# A minibinder against protein adenylyltransferase

The binder covered a surface of protein adenylyltransferase formed by a helix, the loop leading into it, and neighbouring strands. The helix offered hydrophobic side chains at one end and acidic ones at the other, while one strand ran into a helical segment carrying an arginine.

Target sequence: MEVGTESSREKKELNTTLQTIKDLREQIRREYKAEIVGIFGSYARGEQKESSDLDILVKFLDRATLFDFVGLGDFLEEKLHVKVDIVSERAVRPELKEQIFQEVIAV

Starting design, a helical minibinder of 77 residues: MNLSIKEIKKEIAEILKDYFASQDENIGEQFEELAETYSDEEFLVFIKSAIRYSGKKDKRIKEAKKLFKQFEKLVNQ

The predicted pose of the binder on its target:
Amino acid sequence: MEVGTESSREKKELNTTLQTIKDLREQIRREYKAEIVGIFGSYARGEQKESSDLDILVKFLDRATLFDFVGLGDFLEEKLHVKVDIVSERAVRPELKEQIFQEVIAV
Amino acid sequence: MNLSIKEIKKEIAEILKDYFASQDENIGEQFEELAETYSDEEFLVFIKSAIRYSGKKDKRIKEAKKLFKQFEKLVNQ
Repeated sequence: MEVGTESSREKKELNTTLQTIKDLREQIRREYKAEIVGIFGSYARGEQKESSDLDILVKFLDRATLFDFVGLGDFLEEKLHVKVDIVSERAVRPELKEQIFQEVIAV
Repeated sequence: MNLSIKEIKKEIAEILKDYFASQDENIGEQFEELAETYSDEEFLVFIKSAIRYSGKKDKRIKEAKKLFKQFEKLVNQ
């Protein structure tokens, strides 16, 4: 009986997600004035469940607008097929910075 | 403490302006324009997306989400 381990399956999902984001970086920068810094949260820890949001740390470039923020959210959910939670690097509250910095997986 | 649709819309915009403007002036400034120029239905759809993709642990987002639920009920009557 062949049963993939949860750790092995989660690692493949993470790698696929990271590669997809890497492949889209130029388009994201061009179309949404955003640079993906990395992922954090349950996906970065390998603890994601089917209901988990993908936590994405983003740096918005100068002149980015709310339309870029919302558009990026829609785009990433479409391409990655998971719910996303976008956190602007500048919006991270000081009390959370250390936690996020420790677990961020750079993309 | 009975807020009208217009007052709830304005309060949501102020909270989200504060959340986004502290990090990016251009993004934050658009919330005042949205509250003033969008219909209630347009505001509902756009703000739902903005809240949906925002950091869920921030207390300003939590408060905006609470007010958004009130706004949504009033718009849908």

All structures and outcomes here were computed, and none was measured experimentally. Each variant was made from, and compared with, the best design up to that point, called the parent.

## The target helix and the binder's first and third helices

E25F+F46L was predicted to improve binding and became the parent. In the binder's third helix, Phe46 had rested against target Leu66, Phe67 and Val70, and the smaller Leu46 kept the first two contacts. Binder position 25, in the second helix, made no lasting contact as either residue. Leucine may have fitted the hydrophobic patch more comfortably, but the contacts did not explain the gain, and neither mutation was tested alone.

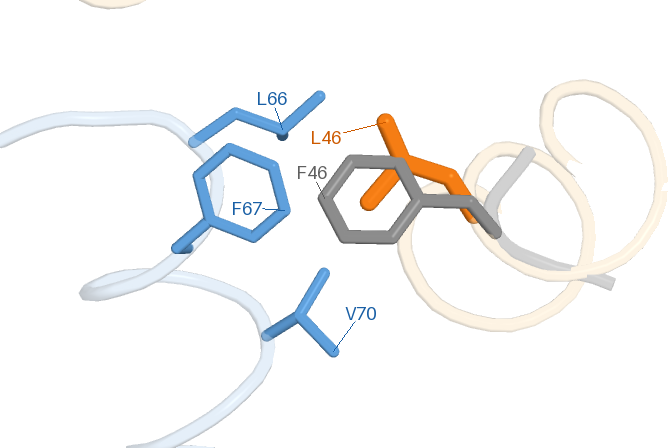
F46L beside target Leu66, Phe67 and Val70, with the old side chain in gray, the new one in orange and target residues in blue. Dashes in these pictures mark polar contacts in a single prediction; the text goes by what most predictions agree on, which may be fewer bonds.

Y19F+A50Y had far lower predicted affinity and was dropped. In the parent, Tyr19 of the first helix lay against target Ala91, while Ala50 of the third only grazed target Leu66, Phe69 and Val70. The variant could not be placed reliably on the target. A tyrosine ring probably needed more room than position 50 offered, although the hydroxyl lost at position 19 could also have mattered.

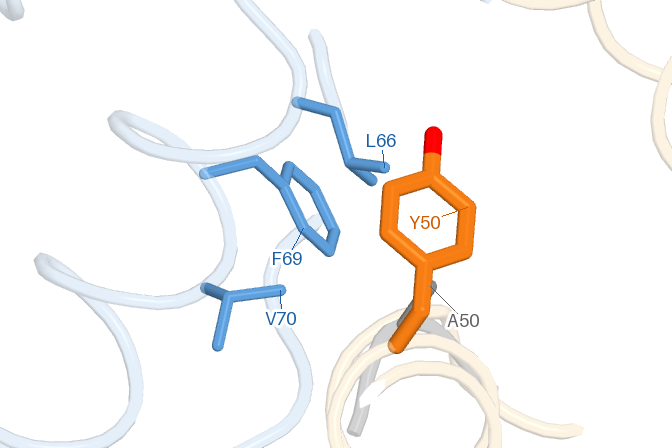
A50Y with target Leu66, Phe69 and Val70.

Y19R+F20L was predicted to impair binding severely. These neighbours in the binder's first helix had touched target Ala91 and Phe69, respectively, and no dependable complex emerged after the change. The pair removed two aromatic rings and put a charge beside a nonpolar contact. Either mutation could have been responsible, and neither was kept.

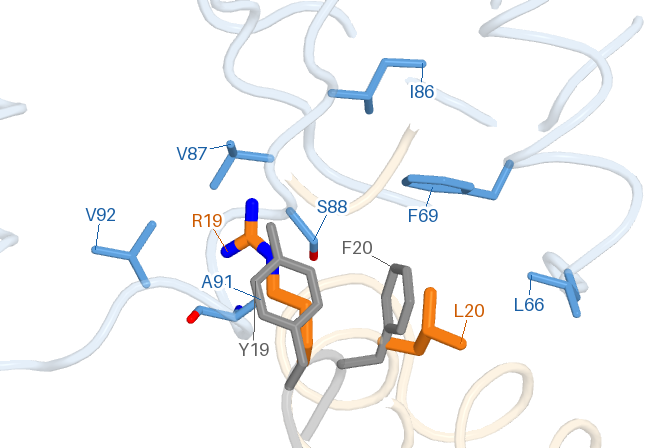
Y19R+F20L laid onto the parent's pose, with target residues including Leu66, Phe69 and Ala91.

Y53R also lowered predicted affinity sharply and was rejected. From the binder's third helix, Tyr53 had contacted target Phe69, Val70, Gly73, Asp74, Glu77 and Val84. It also hydrogen-bonded to target Asp74 and paired its backbone with that of Ile86. The arginine variant had no well-defined binding mode. Although its charge complemented the nearby acids, a flexible chain apparently could not replace a flat ring lying over the target's glycine.

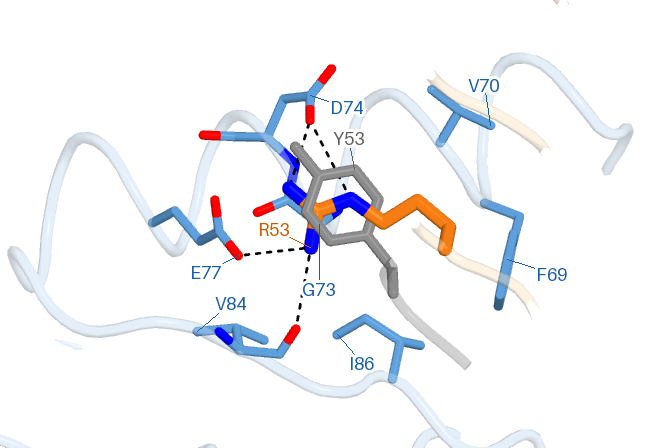
Y53R among target Phe69, Val70, Gly73, Asp74, Glu77, Val84 and Ile86.

## The Arg90 rim and the patch around target Phe69

S22D raised predicted affinity and was carried forward. Ser22, in the binder's first helix, had made no persistent contact, whereas Asp22 just reached target Arg90 and Ala91. A negative charge near the arginine plausibly helped, though no salt bridge appeared.

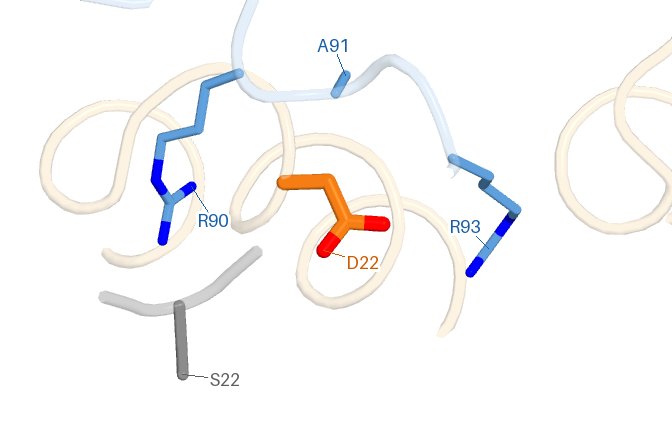
S22D near target Arg90, Ala91 and Arg93, with the old binder laid onto the new pose.

With A50E, predicted binding was much weaker, so the parent stood. The light contact of binder Ala50 with target Leu66, Phe69 and Val70 gave way to a model with no reliable docking. Glutamate would have pushed both extra bulk and an unpaired charge into this hydrophobic patch, a likely reason for the loss.

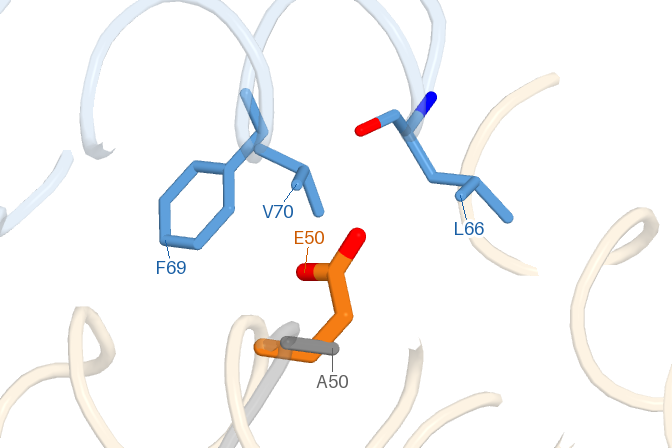
A50E facing target Leu66, Phe69 and Val70.

F20D was predicted to impair binding greatly and was discarded. Binder Phe20 had packed against target Phe69, and with aspartate there the binder found no convincing position. A short carboxylate is costly to remove from water and offers little to an aromatic partner, which suggested that this site needed a nonpolar side chain.

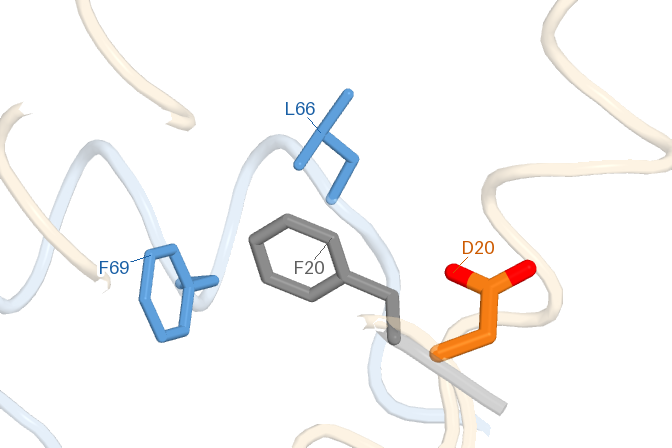
F20D laid onto the parent's pose, beside target Leu66 and Phe69.

A21E gave higher predicted affinity and joined the parent. This first-helix position made a backbone hydrogen bond to target Arg90 both before and after. Elsewhere, binder Asp24 and Ile27 gained contact with target Phe60, and binder Arg52 came near the similarly charged target Lys83. The unchanged bond could not explain the gain; a longer, polar side chain may simply have suited this edge of the interface.

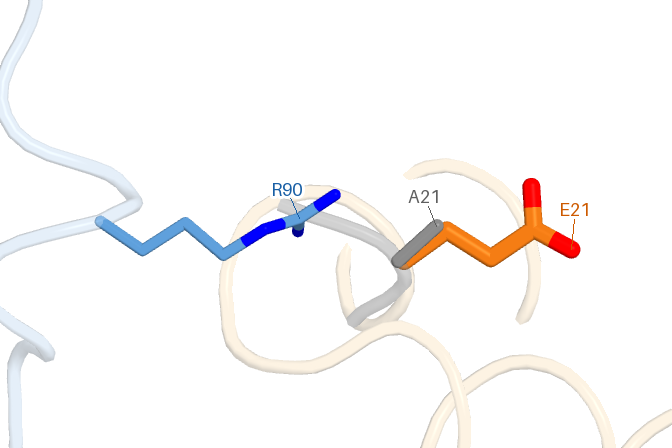
A21E next to target Arg90.

## The target strand and its flanks

Y53H left predicted affinity about the same, and the parent kept tyrosine. Binder His53 preserved the packing against target Phe69, Gly73 and Glu77, the hydrogen bond to Asp74 and the backbone pairing with Ile86. It added hydrogen bonds to the backbones of target Asp74 and Val84, while several contacts shifted elsewhere. Set beside the arginine result, this suggested that the site accepted a flat ring able to hydrogen-bond.

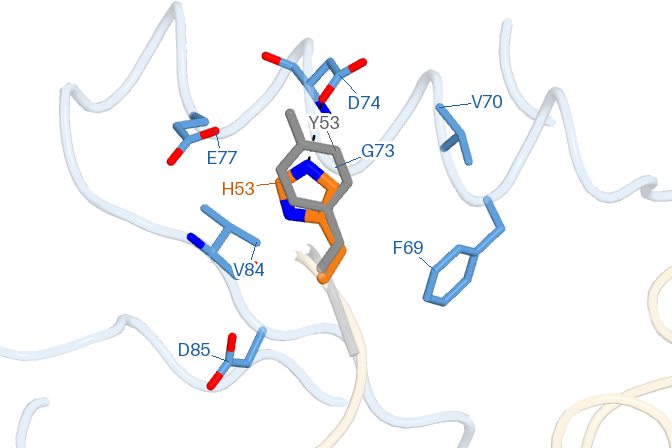
Y53H with target Phe69, Val70, Gly73, Asp74, Glu77, Val84 and Asp85.

Q23D was predicted to impair binding and was not kept. Gln23, at the end of the binder's first helix, had formed two hydrogen bonds with target Ser88, whereas the shorter Asp23 only brushed Ser88 and Arg90. Binder Asp24 gained a salt bridge to target Arg90, but it and Ile27 lost contact with target Phe60. The new charge pair apparently did not make up for glutamine's reach and bonding.

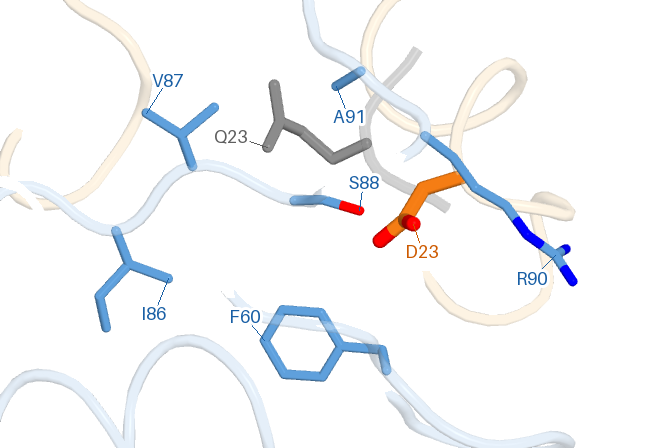
Q23D with target residues including Phe60, Ser88 and Arg90.

E21Q made no appreciable difference to predicted binding, so Glu21 stayed. Binder Gln21 retained the backbone hydrogen bond to target Arg90, while binder Asp24 and Ile27 came away from target Phe60. This implied that neither the negative charge nor those Phe60 contacts were essential to the earlier gain from A21E.

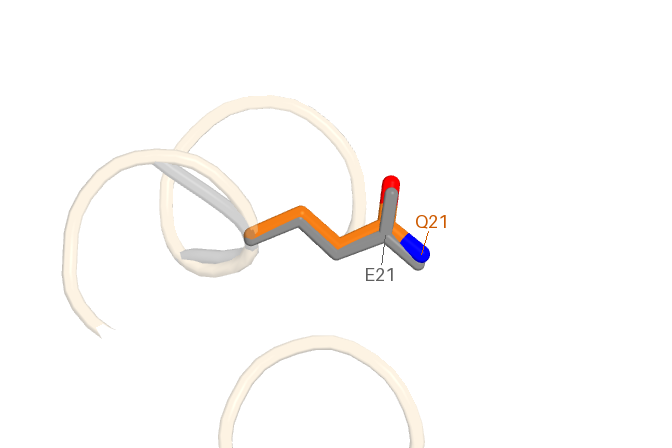
E21Q, with no target residue close enough to be drawn.

Predicted affinity was lower for D22V+Y38F, and the parent was retained. Binder Asp22 had by then formed a backbone hydrogen bond to target Arg90; Val22 instead leaned on Ala91. Binder Gln23 lost both bonds to target Ser88, and Ile27 left target Phe60. Position 38, in a binder loop, touched target Phe67 with either ring. The disturbance near position 22 pointed toward the valine, but the two mutations were not separated.

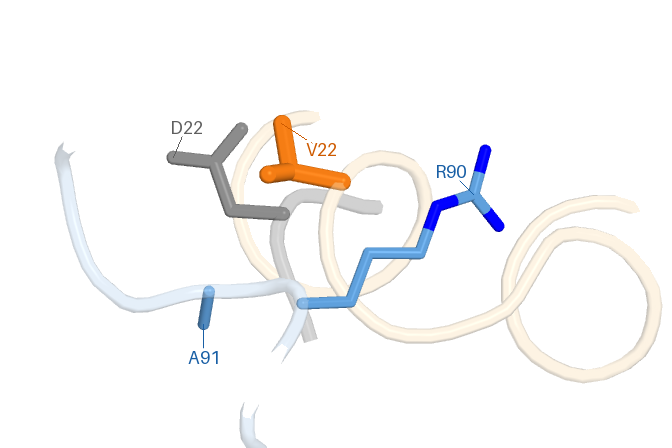
D22V beside target Arg90 and Ala91.

## From the target loop to the acidic end of the helix

D24Y+A50Y was predicted to impair binding heavily and was set aside. Position 24, in a binder loop, exchanged target Phe60 for Arg90. Binder Tyr50 pressed on target Leu66 and Val70, which alanine had only skimmed. Meanwhile, binder Gln23 lost a hydrogen bond to target Ser88, and binder Ile27 and Gln30 lost packing against target Phe60 and Thr65, respectively. The ring at position 50 may have wedged the surfaces apart, consistent with the other large residues tried there, though D24Y could have contributed.

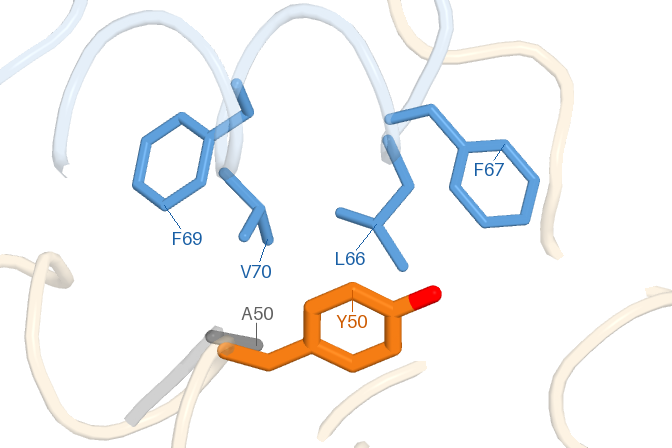
A50Y against target Leu66, Phe67, Phe69 and Val70.

F31Y+Y53T brought a large fall in predicted affinity and was not adopted. Phe31, in the binder's second helix, had covered target Leu66, and binder Tyr53 had spanned the target's helix and strand. No trustworthy arrangement was found for the variant. Threonine was probably too small to stand in for the ring, and the new hydroxyl at position 31 may have been unwelcome beside a leucine.

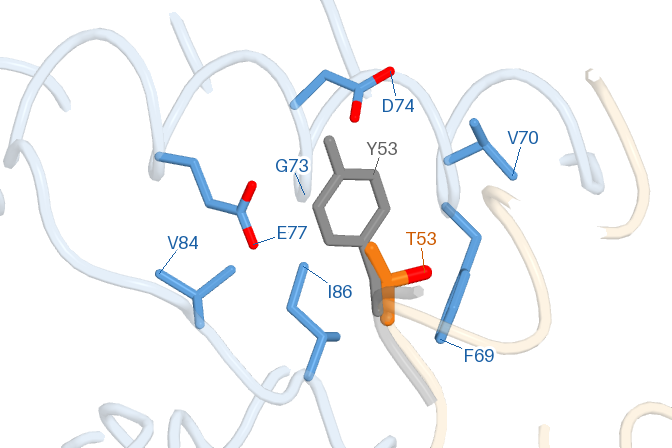
Y53T among target Phe69, Val70, Gly73, Asp74, Glu77, Val84 and Ile86.

For I27P, predicted binding was far weaker, and isoleucine remained. Ile27, early in the binder's second helix, had nestled against target Phe60, Ala64, Thr65 and Leu66. Pro27 held no stable contact, and binder Phe25 instead met target Phe60, Thr65 and Phe69. Proline restricts the backbone and lacks isoleucine's reach, so it probably rearranged this segment in a way the new contacts could not offset.

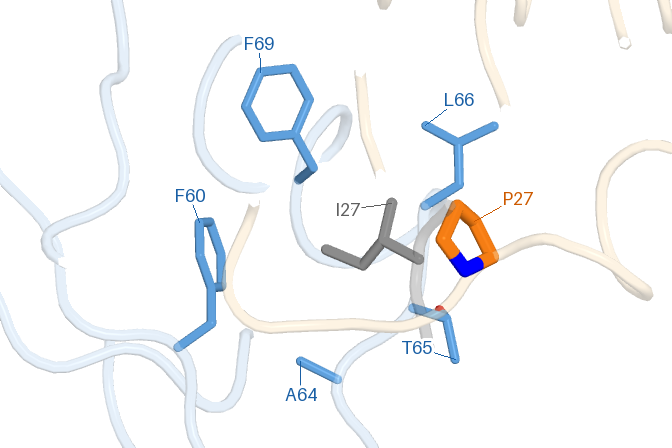
I27P with target Phe60, Ala64, Thr65, Leu66 and Phe69.

R52N+G55N was predicted to improve binding and was kept. Arg52, in the binder's third helix, had formed a salt bridge with target Glu77 but also sat near target Lys83. Asn52 gave up both and lightly touched target Val84 and Asp85. In the following binder loop, Asn55 kept glycine's slight contact with target Asp85 and also reached Val87. Binder Tyr53 traded target Val84 for Val70, and binder Phe20 lost a contact with target Leu66. Relief of charge repulsion may have helped, but neither mutation could be credited alone.

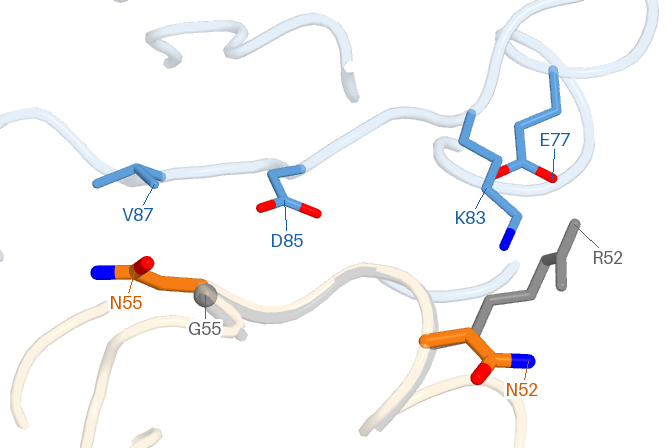
R52N+G55N near target Glu77, Lys83, Asp85 and Val87.

## The whole interface

The best design carried E25F+F46L+S22D+A21E+R52N+G55N. Its predicted affinity was far higher than that of the starting design, and its interface was modelled with confidence.

Final sequence: MNLSIKEIKKEIAEILKDYFEDQDFNIGEQFEELAETYSDEEFLVLIKSAINYSNKKDKRIKEAKKLFKQFEKLVNQ

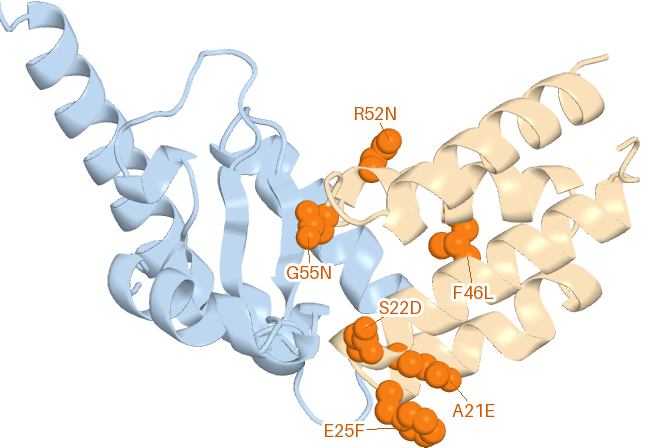
The final complex, with the target in pale blue, the binder in pale orange and side chains that differ from the start as orange spheres.

The predictions favored a hydrophobic centre, with binder Phe20 against target Phe69 and binder Ile27, Phe31 and Leu46 around target Leu66. Binder position 50 did best as a small alanine. Position 53 called for a flat, hydrogen-bonding ring, tyrosine or histidine, lying over target Gly73 with its backbone paired to Ile86.

At the edges, the predictions favored polar binder residues: glutamate or glutamine at 21 and aspartate at 22 near target Arg90, glutamine at 23 reaching target Ser88, and asparagines at 52 and 55, tested only together, beside the target strand. The changes to avoid were charge in the hydrophobic centre, bulk at binder position 50, loss of the ring at 53, aspartate at 23 and proline at 27.